Biochemist: What is the target, and how does the starting design sit on it?

The target, a bacterial biphenyl 2,3-dioxygenase: MPHSDSTQSSSPIKKGHAYISHYGIRAQRYQEMLQWYRTVFCARVQHENEFLSFMTFDEEHHRLVIFEDPDTVDKPASAAGVDHIGYGFANFGDLVTTYERLKAEGISPFMPLNHRFTTSLYYHDPDGNEVELSVDNFPTKEECDAFVRSTQMNEIGKPPFGYIFDPDELARLYHQGESDERLARIGLPEAQ

The starting design, a 90-residue minibinder: MEISDQWKLLQKFDLDELSDKARELLYQVLRELGRAELRLKRDGRPGESSEAAEKLLDELEAEIERIDQEQFRIIVRHFRELQRELRAAS

Structural biologist: All structures and binding effects here are computed, not measured. Two binder helices make the contacts. On the first, W7, L10 and Q11 lie against the target's loop around I164. On the second, Y27 and L30 cover the target's M111, L38 rests on its P126, and R31 and R39 form salt bridges with its acidic residues.

Biochemist: What does L38M do in the binder's second helix?

Structural biologist: No real change in binding is expected. Methionine keeps leucine's contact with the target's P126 and also reaches D125, so either hydrophobic side chain seems to fit. The starting design remains the current lead.

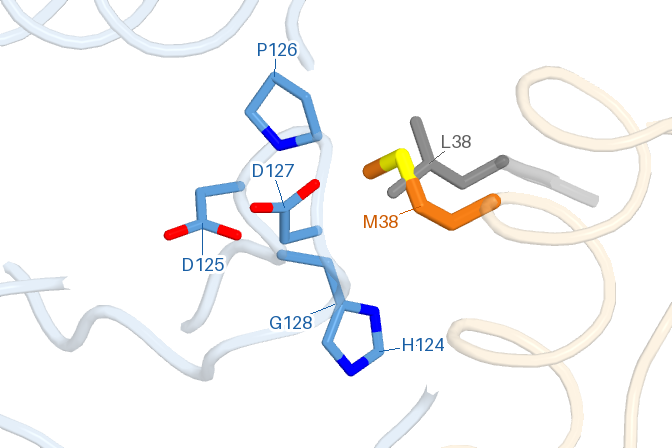
L38M near the target's D125 and P126, with the old side chain gray, the new one orange and target residues blue. Here and below, any dashes link polar atoms that lie close in one sampled model; only those that persist from model to model count as bonds in the text.

Biochemist: And I3E, in the first helix?

Structural biologist: That is also predicted to be neutral, and is not kept. Isoleucine only grazes the target's F110 and glutamate finds no lasting partner, so there is probably little to lose.

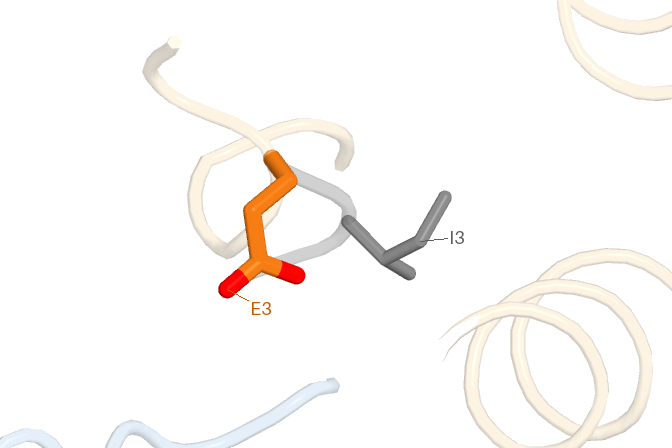
I3E, with no target residue near enough to be shown.

Biochemist: How does R23Y fare in the second helix?

Structural biologist: Expected binding stays level. Arginine lies against the target's F161, whereas tyrosine meets P160 and hydrogen-bonds to the G162 backbone. Nearby binder residues also engage the target's K158, yet these additions bring no clear gain, and R23 stays.

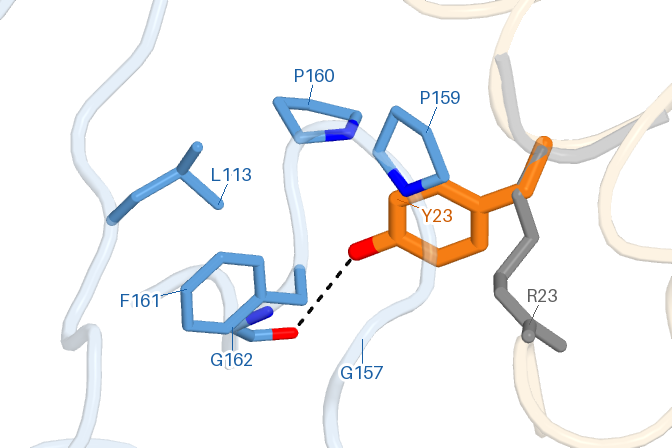
R23Y beside the target's P160, F161 and G162.

Biochemist: What about R31M, further along that helix?

Structural biologist: This substitution is expected to hurt. Arginine forms salt bridges with the target's D83 and E130, and its backbone hydrogen-bonds to H124. The mutant cannot be placed reliably, but a nonpolar side chain plausibly leaves those acids without a partner.

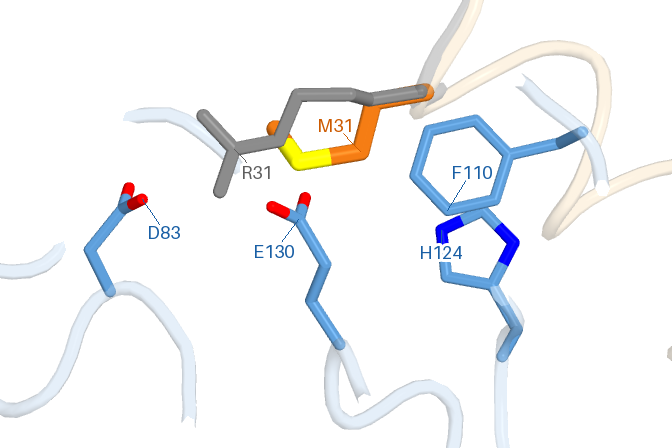
R31M with the target's D83, F110, H124 and E130.

Biochemist: And glutamine there, R31Q?

Structural biologist: It is expected to make little difference. The arginine's salt bridges go, but glutamine hydrogen-bonds to the target's E130 and touches F110, while the binder's R35 picks up a salt bridge to E130. A positive charge at 31 therefore seems dispensable, though the current lead keeps it.

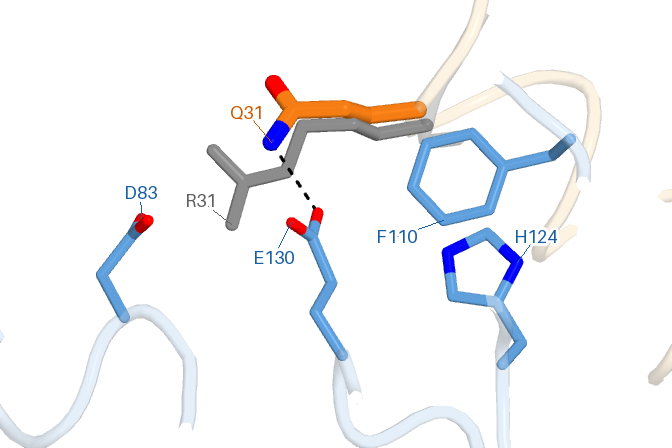
R31Q among the target's D83, F110, H124 and E130.

Biochemist: What happens with R31N?

Structural biologist: Asparagine is expected to hurt a great deal. There is no trustworthy binding pose to compare with arginine's. Since asparagine is one carbon shorter than glutamine, I infer that the position needs both polarity and reach: methionine lacks the first and asparagine the second.

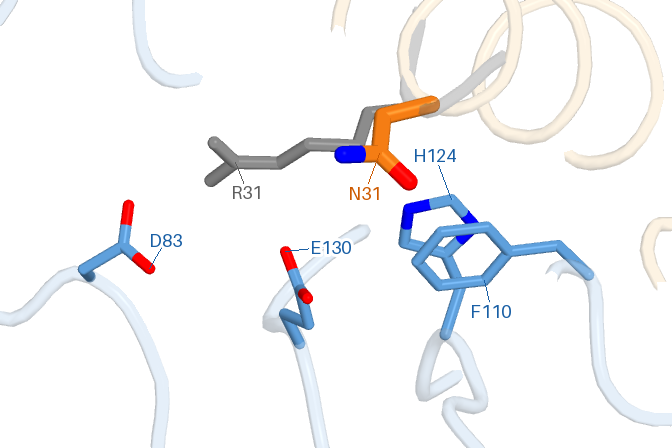
R31N laid onto the earlier design's pose, near the target's D83 and E130.

Biochemist: What comes of Q11A in the first helix?

Structural biologist: It is expected to help, and this mutant becomes the current lead. Glutamine touches the target's I164 and F165 and hydrogen-bonds to the I164 backbone; alanine keeps only F165. Elsewhere, the binder's K8 gains a salt bridge to the target's D168, D16 meets Y163, and Y27 bonds to the G162 backbone. Perhaps the smaller side chain, which also favors helices, lets the binder settle better.

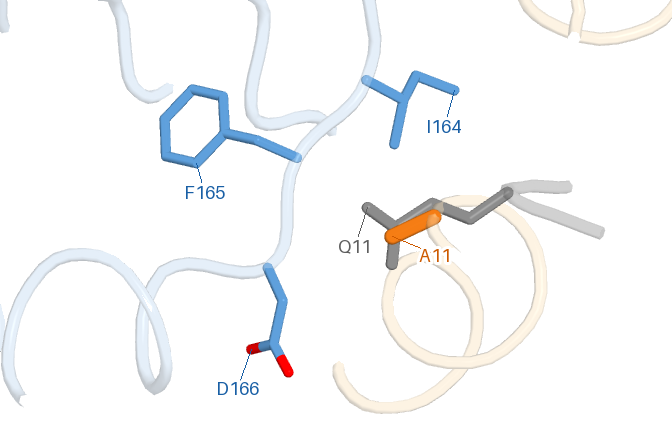
Q11A facing the target's I164, F165 and D166.

Biochemist: What about L38R on that design?

Structural biologist: I expect it to hurt badly, going by the prediction, so leucine stays. The mutant's placement is uncertain. With leucine and methionine both resting on the target's P126, a long, charged side chain may be a poor match for that nonpolar ring.

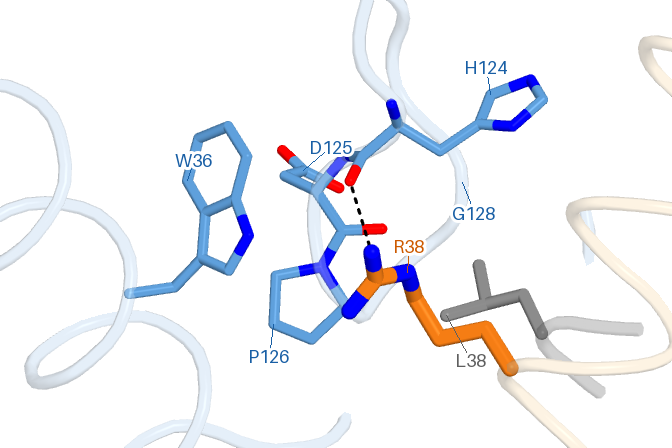
L38R near the target's H124, D125 and P126.

Biochemist: And L15Q, in the loop between the two helices?

Structural biologist: That is expected to help greatly, making it the current lead. Leucine touches only the target's I164. Glutamine keeps that contact, adds Y163 and hydrogen-bonds to the I164 backbone, as the binder's Q11 does in the starting design. The binder's R23 also gains a bond to the target's G162 backbone. The amide probably suits a loop whose backbone is available for hydrogen bonding.

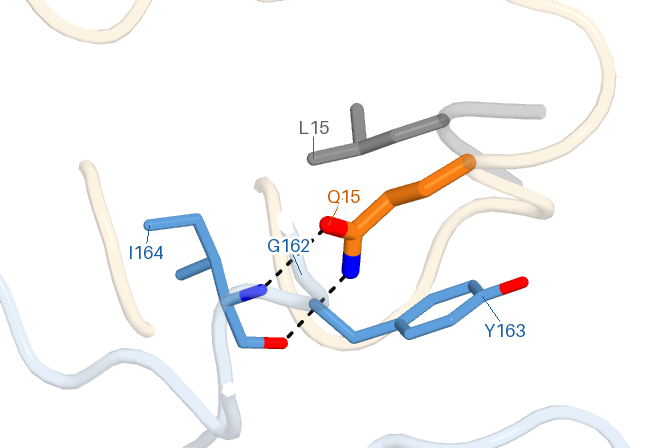
L15Q alongside the target's G162, Y163 and I164.

Biochemist: How does Y27Q affect the second helix?

Structural biologist: Binding is expected to hold steady. Tyrosine touches the target's M111, L113, P160, F161 and I164 and bonds to the G162 backbone, while glutamine retains just M111 and L113. The contacts don't explain why that loss costs so little. Tyrosine is retained.

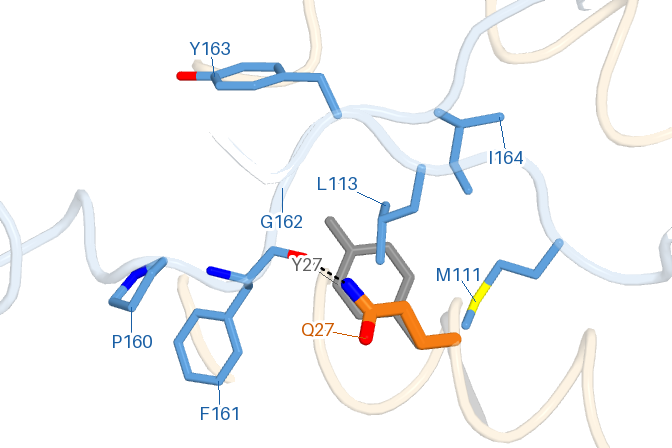
Y27Q with the target's M111, L113 and P160 through I164.

Biochemist: What about D43A, toward the end of that helix?

Structural biologist: It is expected neither to help nor to hurt, and is set aside. Aspartate forms a salt bridge with the target's R29 but sits near the like-charged D74. Alanine makes no stable contact, so losing the attraction and the repulsion may cancel out.

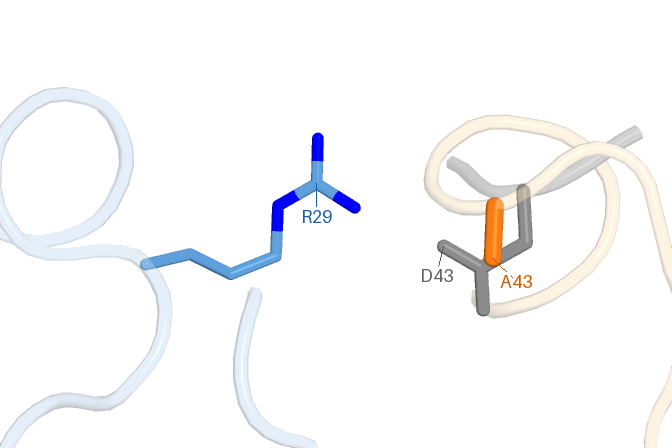
D43A near the target's R29.

Biochemist: And D43Q?

Structural biologist: Again, the expected effect is negligible. Glutamine trades the salt bridge to the target's R29 for a hydrogen bond to D74. The position appears tolerant, and the current lead keeps aspartate.

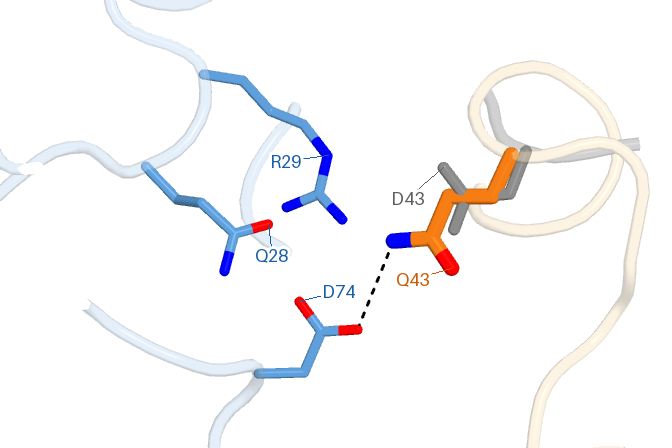
D43Q with the target's Q28, R29 and D74.

Biochemist: What does Q15G do in the binder's loop?

Structural biologist: Glycine is expected to hurt severely, so Q15 stays. The contacts with the target's Y163 and I164 disappear, along with the backbone hydrogen bond, and the binder's L30 leaves the target's M111. Glycine may loosen the loop too. Together with the leucine result, this suggests a need for a side chain that both packs and hydrogen-bonds.

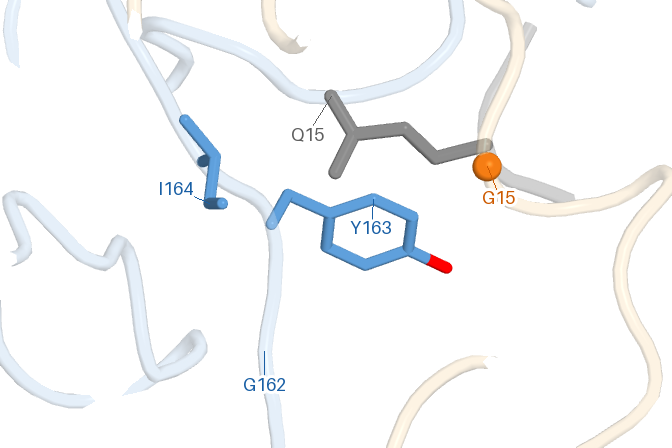
Q15G beside the target's G162, Y163 and I164.

Biochemist: What about W7Y, in the first helix?

Structural biologist: The swap is expected to help, and it joins the current lead. Both rings lie against the target's P109, P112 and P167 and hydrogen-bond to the P109 backbone. Tyrosine gives up D166 and gains F110, so the smaller ring may suit this proline-rich patch better.

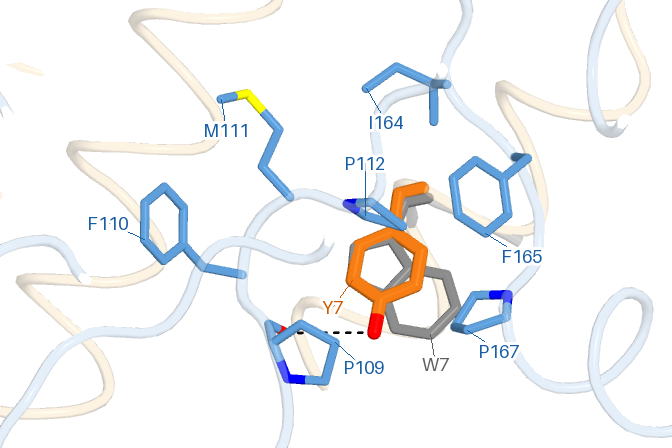
W7Y among the target's P109, F110, P112 and P167.

Biochemist: And Y27Q, now with Y7 in place?

Structural biologist: Expected binding is essentially unchanged. Glutamine holds the target's M111, L113 and P160 but loses F161, I164 and the G162 backbone bond. The tolerance appears in both backgrounds, and Y27 stays.

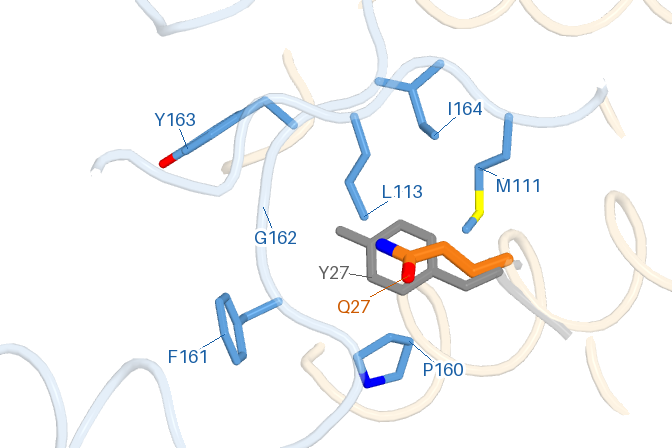
Y27Q beside the target's M111, L113, P160 and G162.

Biochemist: Which design comes out best?

Structural biologist: The one combining Q11A, L15Q and W7Y. It is expected to bind far better than the starting design, and its interface is predicted with confidence.

Its sequence: MEISDQYKLLAKFDQDELSDKARELLYQVLRELGRAELRLKRDGRPGESSEAAEKLLDELEAEIERIDQEQFRIIVRHFRELQRELRAAS

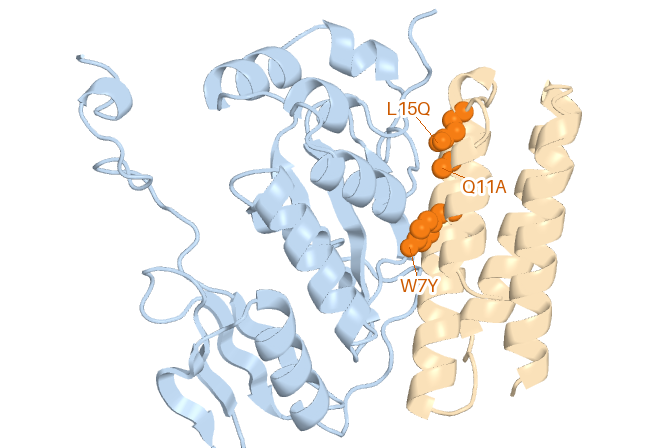
The final complex, with the target pale blue, the binder pale orange and side chains that differ from the start as orange spheres.

Biochemist: So what does this target want from a binder?

Structural biologist: The predictions favor a close fit along the target's Y163 to P167 and the neighboring P109 to P112. On the binder, that means tyrosine at 7 against the prolines, a small alanine at 11 by F165, and glutamine at 15 bonding to the I164 backbone. They also favor a long polar side chain at 31, arginine or glutamine, to reach the target's E130, and leucine or methionine at 38 over its P126. Binder positions 3, 23, 27 and 43 tolerate the substitutions tried. The choices predicted to weaken binding, and so to avoid, are glycine at 15, methionine or asparagine at 31, and arginine at 38.